# Stepwise mutation of an antibody Fv against a DUF7402 protein

Our target was a DUF7402 domain-containing protein from the PVC group.

Target sequence: MKKFILISIGLLSLVNIYASDSTYRNVALNPKAGDGSYPQATTNSQYNDTTFAANNAINGQTSNIGYGKTMPSWGPHKRNDLWFKIDFGKEVEIDKAIIWVRAKFKPFAKIDHDSYFKSGVMEFSDGSKHSFTLDRTADAQELKFPKQKTKWVKFTKLVPNKNLWCGFTEVQIWGE

Starting Fv, with each chain numbered sequentially: VH: EVQLVESGGGLVQPKGSLKLSCAASGFTFSKYSMNWVRQAPGKGLEWVARISKLGGEIVTYYADSVKDRFTISRDDSQSMLYLQMNNLKTEDTAMYYCVRGDLPYWGQGTSVTVSS VL: DIQMTQSPASLSASVGETVTITCRASGNIYIFVAWFQQKQGKSPQLLVYNALFLEDGVPSRFSGSGSGTQYSLKINSLQPEDFGSYYCQHDGESSLTFGGGTKLEIK

Predicted complex (target, then binder):
Amino acid sequence: MKKFILISIGLLSLVNIYASDSTYRNVALNPKAGDGSYPQATTNSQYNDTTFAANNAINGQTSNIGYGKTMPSWGPHKRNDLWFKIDFGKEVEIDKAIIWVRAKFKPFAKIDHDSYFKSGVMEFSDGSKHSFTLDRTADAQELKFPKQKTKWVKFTKLVPNKNLWCGFTEVQIWGE
Amino acid sequence: EVQLVESGGGLVQPKGSLKLSCAASGFTFSKYSMNWVRQAPGKGLEWVARISKLGGEIVTYYADSVKDRFTISRDDSQSMLYLQMNNLKTEDTAMYYCVRGDLPYWGQGTSVTVSS
Amino acid sequence: DIQMTQSPASLSASVGETVTITCRASGNIYIFVAWFQQKQGKSPQLLVYNALFLEDGVPSRFSGSGSGTQYSLKINSLQPEDFGSYYCQHDGESSLTFGGGTKLEIK
Repeated sequence: MKKFILISIGLLSLVNIYASDSTYRNVALNPKAGDGSYPQATTNSQYNDTTFAANNAINGQTSNIGYGKTMPSWGPHKRNDLWFKIDFGKEVEIDKAIIWVRAKFKPFAKIDHDSYFKSGVMEFSDGSKHSFTLDRTADAQELKFPKQKTKWVKFTKLVPNKNLWCGFTEVQIWGE
Repeated sequence: EVQLVESGGGLVQPKGSLKLSCAASGFTFSKYSMNWVRQAPGKGLEWVARISKLGGEIVTYYADSVKDRFTISRDDSQSMLYLQMNNLKTEDTAMYYCVRGDLPYWGQGTSVTVSS
Repeated sequence: DIQMTQSPASLSASVGETVTITCRASGNIYIFVAWFQQKQGKSPQLLVYNALFLEDGVPSRFSGSGSGTQYSLKINSLQPEDFGSYYCQHDGESSLTFGGGTKLEIK
């Protein structure tokens, strides 16, 4: 059975409603992340329990705007052994990540925190791994990989572009 | 409502021991790092100890002034923070505050007096 | 370890005046500074976090500023309830560091 959903925005043609089937989605999204519900993001380092906490990277905010108590990103202390993990709370089948790095982050007018992870490894719950690289951009970056089942994705071996503060603004994991 | 309530303070002789408690409510206690901060009479604020969970493990940190004498611990199932204070000195006399790791929430404090 | 040097240690001012309290860090702390107010006999209250941002409920006459190693708390148009002690604070990975404090007294 093939689903067919077409929506065109702003025209009389079919509106581009997400034509993904009703189950293909960002399975990492949790707008209330941090309240104990799944998905959950965890890490071995973050600035504190609220500011730049790991869960800030799965709440749906993809820009470096909106400075406050809950910053729009995960922001760890500087370490060689950083990891960032998304636990879906169930087994999902996934084939794509979309990442926003903390590029062009200027919380203060003249301070440039344009440090980001230029490479790393995604690890999956069955022990498989996928290496990736990222560019210096605030735009979405897609990482496609072979479809697989997993209960979590762990980002490891994260290499910063500079010996400065890094982070993820948002991490999406697409699947069903 | 976030609440932090300290107890267990009192008068103690030098070289004595005392165990402070902090009962937490109104938030998911196990999510947060916790601190003890003290204030000697008429003096400023001094950090004492921190306890966190990072990477699934308990990690503790101490100020040099209390290292090897004080032990911070927590019971996440009961939402309790503790400070075991051994070999107390007169300079440990202070109000002791329980503080959540992101800092907006402080208890009212419990008073410790170390006097011969 | 980062050391926080707060000045002045005490300050006398009149209602309606504007005052500035400063902290200098021994190394770059990248905005990771908080400011606390403590009224006599009370627990400290968070005023400013991450150098610039007011805690909810804090009057707009308070403002934080700074970068690198130099940070300031400014109080415009002092009110009677603003007198008390003020502390800057840095949250490091392994420890917290407080400045020595500033006692703000009515002139």

Every structure and every change in binding you will meet here was computed, and none was measured.

## Step 1: VH Ser33Asn

Let's begin in CDR-H1, where VH Ser33 hydrogen-bonded to target Asp49 through both backbone and side chain. Next to the starting design, the Ser33Asn variant was predicted to bind worse. It could not be placed reliably on the target, perhaps because the larger amide did not fit where the hydroxyl had.

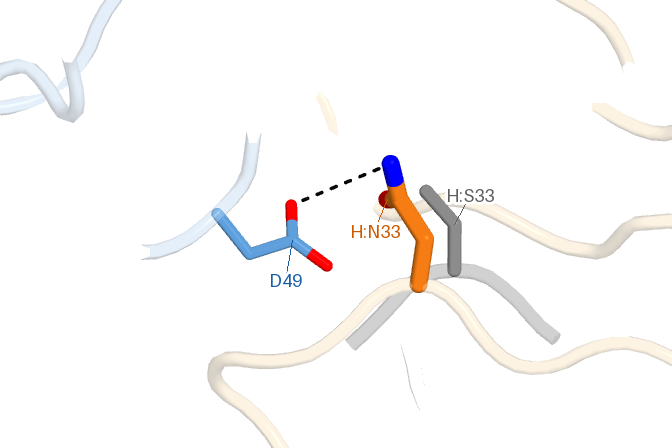
VH Ser33Asn beside target Asp49, with the old side chain gray, the new one orange and the target blue. Each close-up shows one of several predicted models, with close polar atoms joined by dashes; the text counts only contacts that most of the models share.

## Step 2: VL Ile31Thr, Phe32Thr and Ala51Gln

VL Ile31 lay against target Phe108 and Ile111, and VL Phe32 against target Tyr47, Phe52 and Trp165; VL Ala51 had no lasting contact. Together, these mutations probably impaired binding severely, according to the prediction. No dependable pose emerged. Small, polar threonines may have covered that hydrophobic surface poorly, though no mutation was isolated.

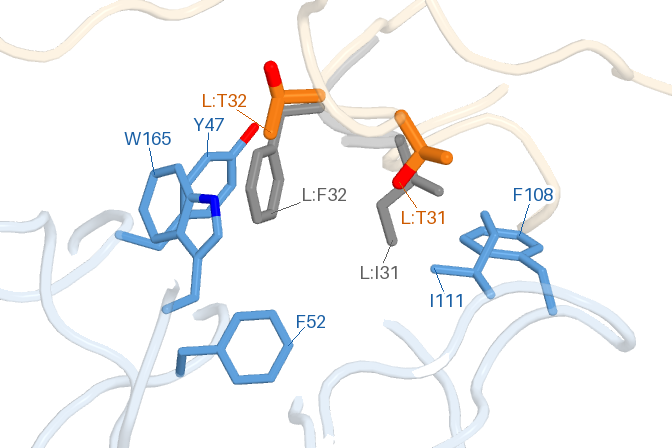
VL Phe32Thr and Ile31Thr, laid onto the earlier pose, with target Tyr47, Phe52, Phe108, Ile111 and Trp165.

## Step 3: VH Leu54Phe

Over in CDR-H2, VH Leu54 rested on target Asn44. Leu54Phe appeared to weaken predicted binding. The variant's position was uncertain, so we can only guess that a rigid ring was too bulky for this polar loop.

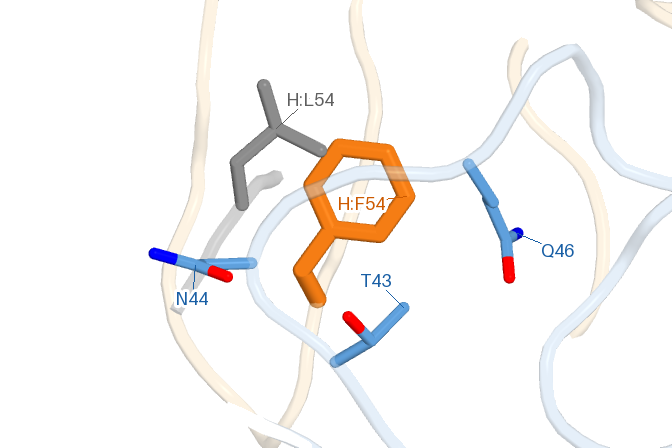
VH Leu54Phe with target Thr43, Asn44 and Gln46.

## Step 4: VL Tyr30Ile and Phe32Met

In CDR-L1, VL Tyr30 touched target Trp165, a partner that VL Phe32 shared along with target Tyr47 and Phe52. The computed verdict was that this pair seemed to help binding greatly, and it became the current lead.

VL Ile30 reached target Ile111, His113 and Trp165, while VL Met32 kept Tyr47 and Phe52. Across the interface, VH Tyr32 gained target Thr50, and VH Asp102 gained contact with target Asn48 and a hydrogen bond to the Asp49 backbone. Slimmer hydrophobic side chains may have let both chains settle closer, although we cannot divide the credit.

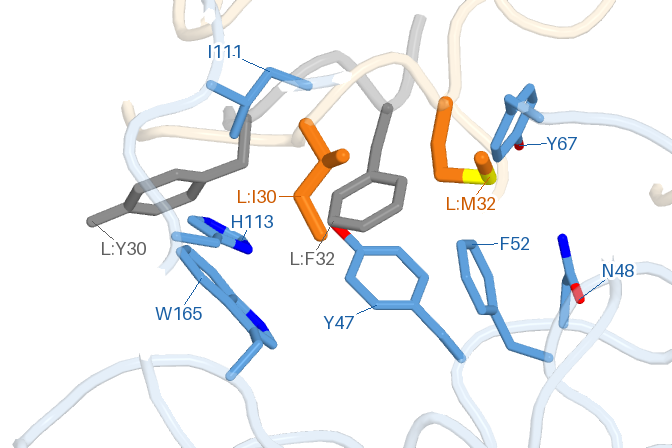
VL Phe32Met and Tyr30Ile with target Tyr47, Phe52, Ile111, His113 and Trp165.

## Step 5: VH Lys31Asn and Asp102Thr

VH Lys31 now only grazed target Gly34 and Asp49. VH Asp102, in CDR-H3, lay along target Asn48, Asp49 and Thr50, hydrogen-bonding to Thr50 and the loop's backbone despite Asp49's like charge. When introduced into the current lead, these mutations sharply impaired predicted binding.

VH Asn31 bonded to the target Gly34 backbone, and VL Asp56 gained a salt bridge to target Lys69. But VH Thr102 lacked the hydrogen bonds to target Thr50, and VL Ile30 and Ser67 lost target Ile111. Those losses plausibly outweighed any relief from charge repulsion.

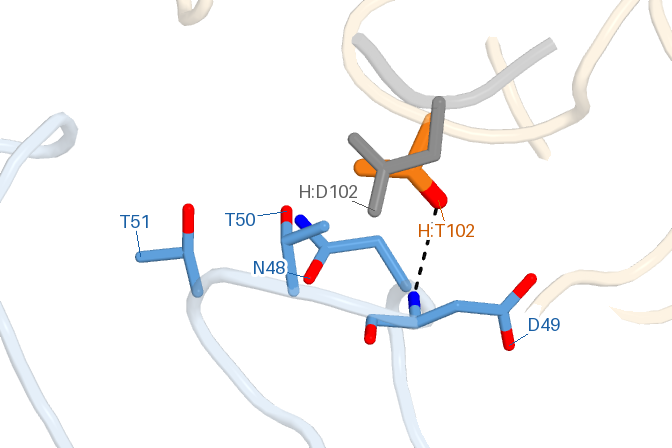
VH Asp102Thr with target Asn48, Asp49, Thr50 and Thr51.

## Step 6: VH Leu54Gln

In the current lead, VH Leu54 sat against target Gln46. Compared with that design, the Leu54Gln variant was expected to bind less well. Glutamine merely brushed target Asn44 and Arg79, while VL Ile30 lost target Ile111 and VL Glu93 lost its salt bridge to Arg79. Taken with the phenylalanine result, this suggested that a medium-sized aliphatic group fitted best.

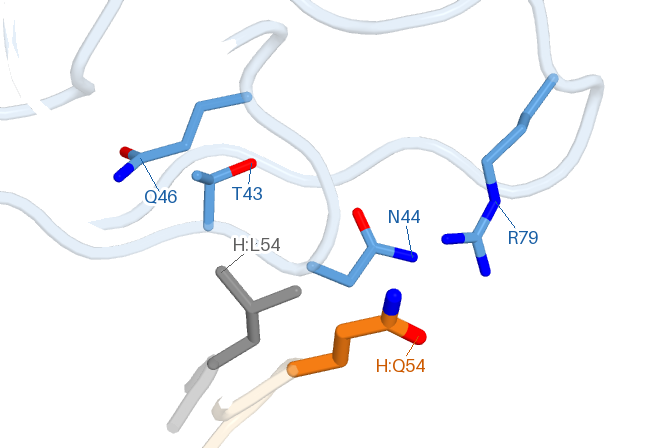
VH Leu54Gln with target Thr43, Asn44, Gln46 and Arg79.

## Step 7: VH Gly55Pro and VL Ile31Leu

VH Gly55 shared a backbone-to-backbone hydrogen bond with target Thr43, and VL Ile31 touched target Phe108. In the model, this pair probably did heavy damage to binding.

VH Pro55 met target Thr42 instead, and VL Leu31 touched target Tyr67 and Phe108. VH Leu103 lost target Lys69, and VL Ile30 and Ser67 lost Ile111. Proline restricts the backbone and has no amide hydrogen, which made it a suspect, but the leucine could have contributed.

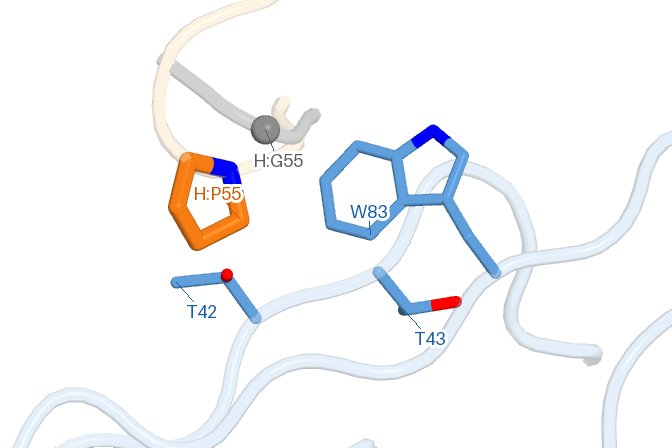
VH Gly55Pro with target Thr42, Thr43 and Trp83.

## Step 8: VH Tyr32Asn, VH Asp102Asn and VL Asp91Met

VH Tyr32 covered target Asp49 and Thr50, VH Asp102 hydrogen-bonded to the same loop, and VL Asp91 skimmed target Tyr47. The combination appeared to reduce computed binding drastically. No trustworthy complex was obtained. Removing the ring while altering the neighbouring hydrogen bonds may have loosened the hold on that loop.

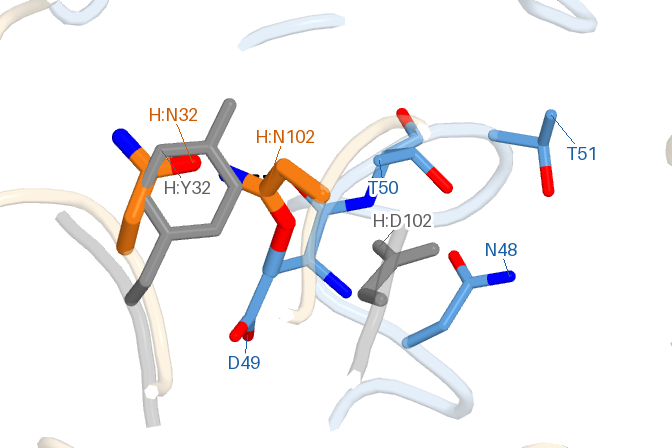
VH Asp102Asn and Tyr32Asn with target Asn48, Asp49, Thr50 and Thr51.

## Step 9: VH Lys31Arg, Tyr32Trp and Ser33Tyr

Here three neighbours changed at once. VH Lys31 lightly touched target Gly34 and Asp49, VH Tyr32 lay over Asp49 and Thr50, and VH Ser33 bonded to Asp49. The prediction read as a large loss of binding, and the pose was unresolved. Every replacement was bigger, so crowding around target Asp49 was a reasonable guess.

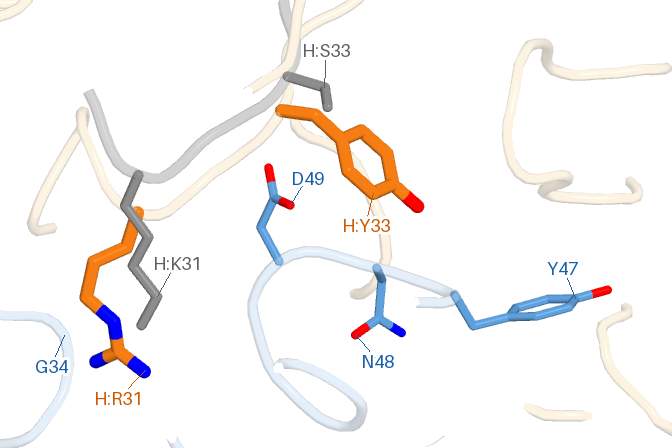
VH Lys31Arg and Ser33Tyr with target Gly34, Tyr47, Asn48 and Asp49.

## Step 10: VH Ser33Pro

Now take VH Ser33 alone, with its hydrogen bonds to target Asp49. Once placed in the current lead, Ser33Pro greatly weakened modelled binding.

Proline held no consistent target contact. VH Leu103 lost target Thr50 and VL Asn28 lost Trp165, although VL Glu93 gained a hydrogen bond to target His77. Lacking both a hydroxyl and a backbone amide hydrogen, proline presumably could not anchor the carboxylate as the small serine had.

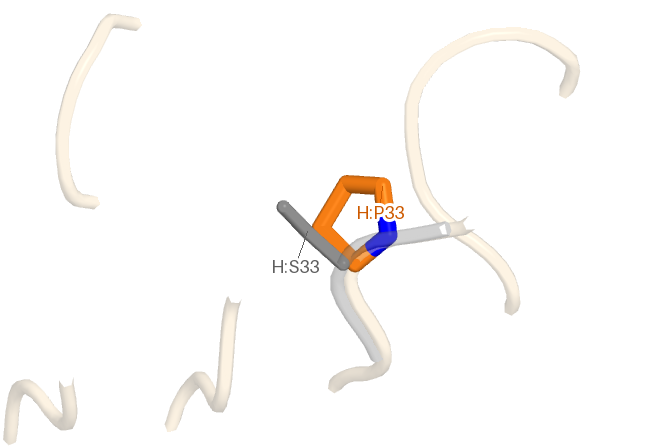
VH Ser33Pro, with the old binder laid onto the new pose and no target residue near enough to draw.

## Step 11: VH Asp102Gln and VL Phe53Ile

VH Asp102 nestled against target Asn48, Asp49 and Thr50, while VL Phe53, in CDR-L2, touched target Tyr67. Beside the current lead, this variant was predicted to bind far worse. Its placement was unreliable. Glutamine may have disturbed the close hydrogen-bond geometry, or isoleucine may have replaced an aromatic contact poorly.

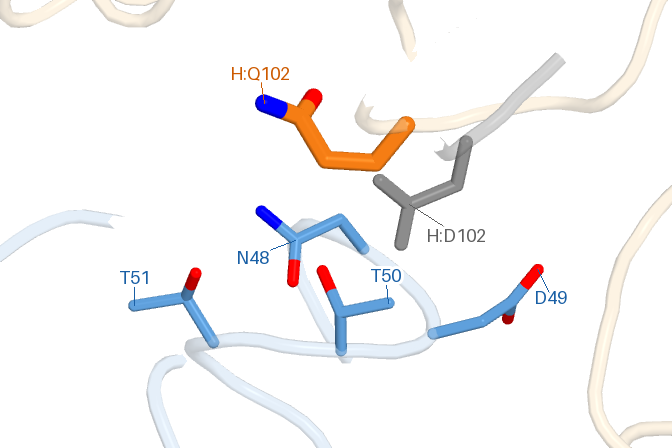
VH Asp102Gln with target Asn48, Asp49, Thr50 and Thr51.

## Step 12: VH Leu54Asn, VL Met32Phe and VL Glu93Asp

VH Leu54 touched target Gln46, and VL Met32 touched target Tyr47 and Phe52. VL Glu93, in CDR-L3, leaned on target His77 and formed a salt bridge with Arg79. By computation, this trio probably cost a great deal of binding. With no credible pose, we could not locate the cause, though a shorter acid might have struggled to reach the arginine.

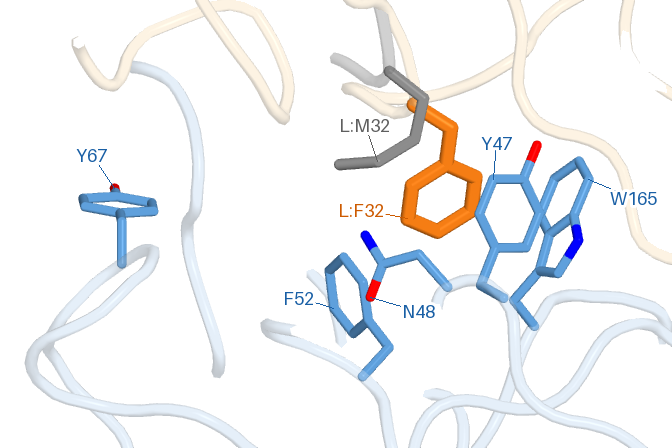
VL Met32Phe with target Tyr47, Asn48, Phe52, Tyr67 and Trp165.

## Step 13: VH Leu103Met and VL Glu93Arg

VH Leu103 contacted target Thr50 and Lys69, and VL Glu93 paired with target Arg79 beside His77. These mutations appeared to impair predicted binding severely. Again the complex was poorly defined. Putting a positive charge opposite target Arg79 was the likelier problem, but the methionine was not tested separately.

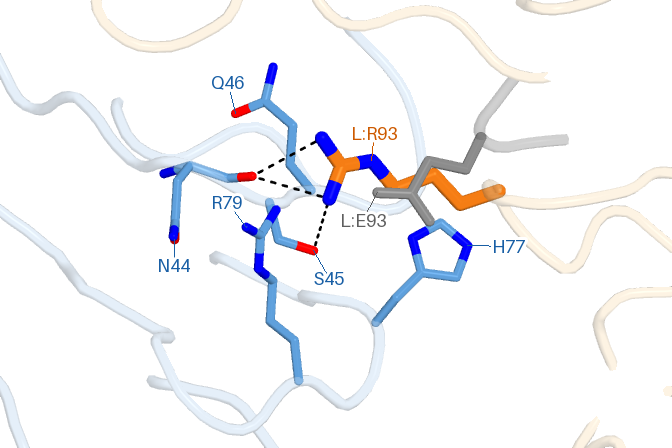
VL Glu93Arg with target Asn44, Ser45, Gln46, His77 and Arg79.

## Step 14: VL Asn28Arg

Back in CDR-L1, VL Asn28 lay against target Trp165. The computed assessment was that Asn28Arg seemed to help binding, so it joined the current lead.

Arginine kept that contact. VH Asp102 gained a hydrogen bond to target Asn48, and VL Ile30 gained one from its backbone to target Tyr47 while losing Ile111. Arginine's long chain and flat, charged tip may have suited the tryptophan ring, though the contacts did not settle the reason.

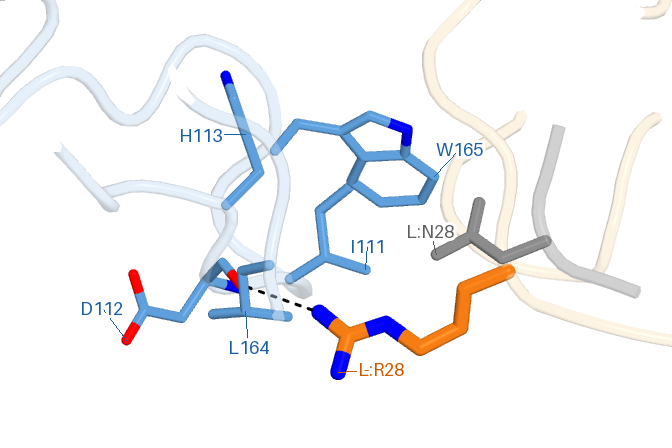
VL Asn28Arg with target Ile111, Asp112, His113, Leu164 and Trp165.

## Step 15: VH Glu57Lys and VL Met32Phe

VH Glu57 had no persistent partner, and VL Met32 now touched target Tyr47 and Asn48. Brought into the current lead, the pair lowered predicted binding. VH Lys57 found no partner either. VL Phe32 added target Thr51 and Phe52, but VH Asp102 lost its hydrogen bond to Asn48, possibly because the ring nudged that loop.

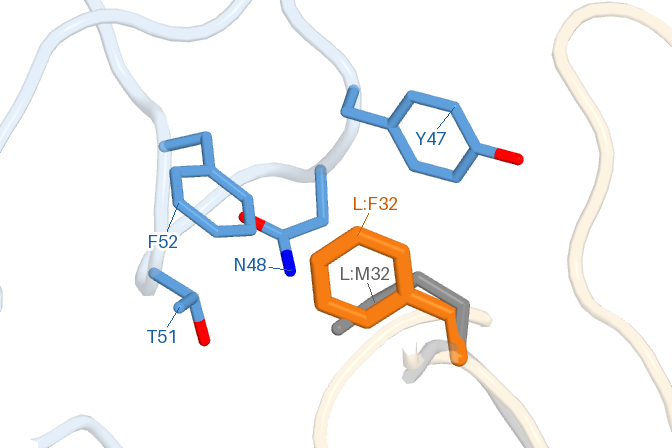
VL Met32Phe with target Tyr47, Asn48, Thr51 and Phe52.

## Step 16: VL Met32Phe

What about changing only VL Met32, still beside target Tyr47 and Asn48? Relative to the current lead, the Met32Phe variant was modelled to bind worse. The ring touched target Tyr47 and Phe52 but gave up Asn48. With isoleucine at VL position 30, flexible methionine apparently fitted better.

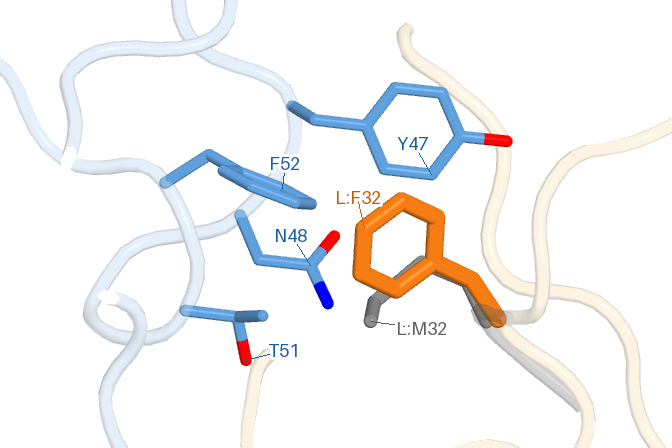
VL Met32Phe with target Tyr47, Asn48, Thr51 and Phe52.

## Step 17: VL Ile30Gly, Met32Phe and Asn50Leu

VL Ile30 touched target Tyr47, Phe52 and Trp165, with a backbone hydrogen bond to Tyr47. VL Met32 met target Tyr47 and Asn48, and VL Asn50 just grazed target Thr51 and Gly68. The prediction was that this set probably improved binding, and it became the current lead.

The pose shifted. VL Gly30 made only faint contacts, VL Phe32 met target Tyr47, His113 and Trp165, and VL Leu50 took up target Phe52. VL Ile31 gained target Ile111 and a backbone hydrogen bond to His113, and VH Lys31 bonded to the target Gly34 backbone. Meanwhile, VH Gly55 lost target Thr43 and VH Asp102 lost Asn48. Glycine may have made room for the ring while leucine covered Phe52, but only the combination was tested.

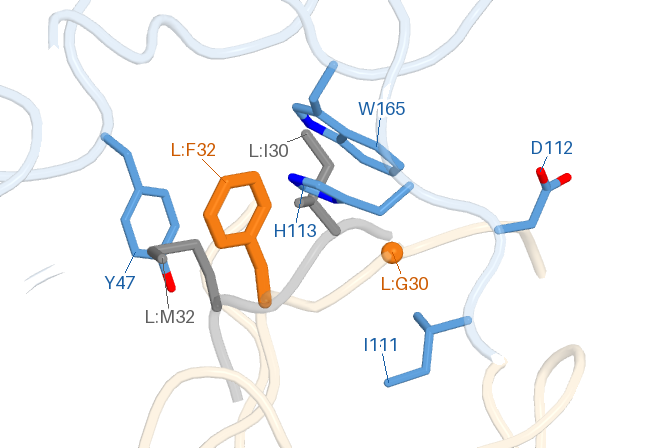
VL Ile30Gly and Met32Phe, with the old binder laid onto the new pose, near target Tyr47, Ile111, Asp112, His113 and Trp165.

## What the target wanted from a binder

That design was the best overall, with a confidently modelled interface and far better predicted binding than the start. Its net mutations were VL Asn28Arg, Tyr30Gly and Asn50Leu.

Final sequence: VH: EVQLVESGGGLVQPKGSLKLSCAASGFTFSKYSMNWVRQAPGKGLEWVARISKLGGEIVTYYADSVKDRFTISRDDSQSMLYLQMNNLKTEDTAMYYCVRGDLPYWGQGTSVTVSS VL: DIQMTQSPASLSASVGETVTITCRASGRIGIFVAWFQQKQGKSPQLLVYLALFLEDGVPSRFSGSGSGTQYSLKINSLQPEDFGSYYCQHDGESSLTFGGGTKLEIK

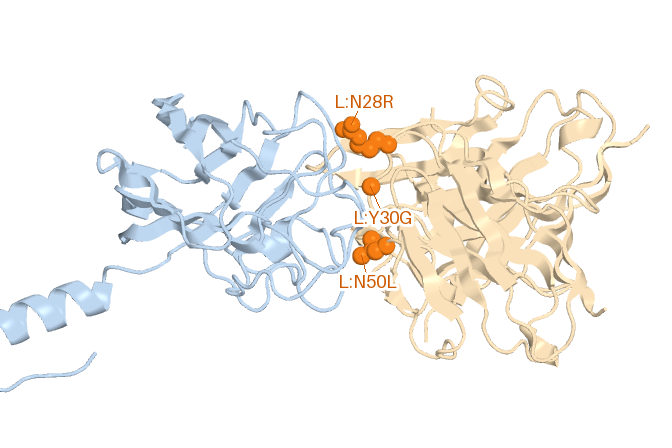
The final complex, with the target pale blue, the binder pale orange and side chains differing from the start as orange spheres.

So what did the predictions favor? First, hydrophobic VL side chains against the target's aromatic surface: Ile31 on Tyr67, Phe108, Ile111 and His113; Phe32 on Tyr47, His113 and Trp165; Leu50 on Phe52; and Leu52 and Phe53 around Phe108. VL positions 30 and 32 seemed coupled, with isoleucine favoring methionine, and glycine accommodating phenylalanine in the company of VL Leu50.

Second, they favored complementary charges. In the final model, VL Arg28 paired with target Asp112 while lying on Leu164 and Trp165, VL Glu55 paired with target Lys69, and VL Glu93 with target Arg79.

Third, they favored leaving VH as it was, with small, polar Ser33 at target Asp49, aromatic Tyr32 over Asp49 and Thr50, and aliphatic Leu54 against Asn44 and Gln46. VH Asp102 was not among the final model's main contacts, yet every combination replacing it had fared much worse.

Above all, the predictions argued against proline or a larger residue at VH 33, and against a ring or an amide at VH 54. On evidence from combined mutations only, they also disfavored proline at VH 55, small polar residues at VL 31 and 32, and a positive charge facing target Arg79.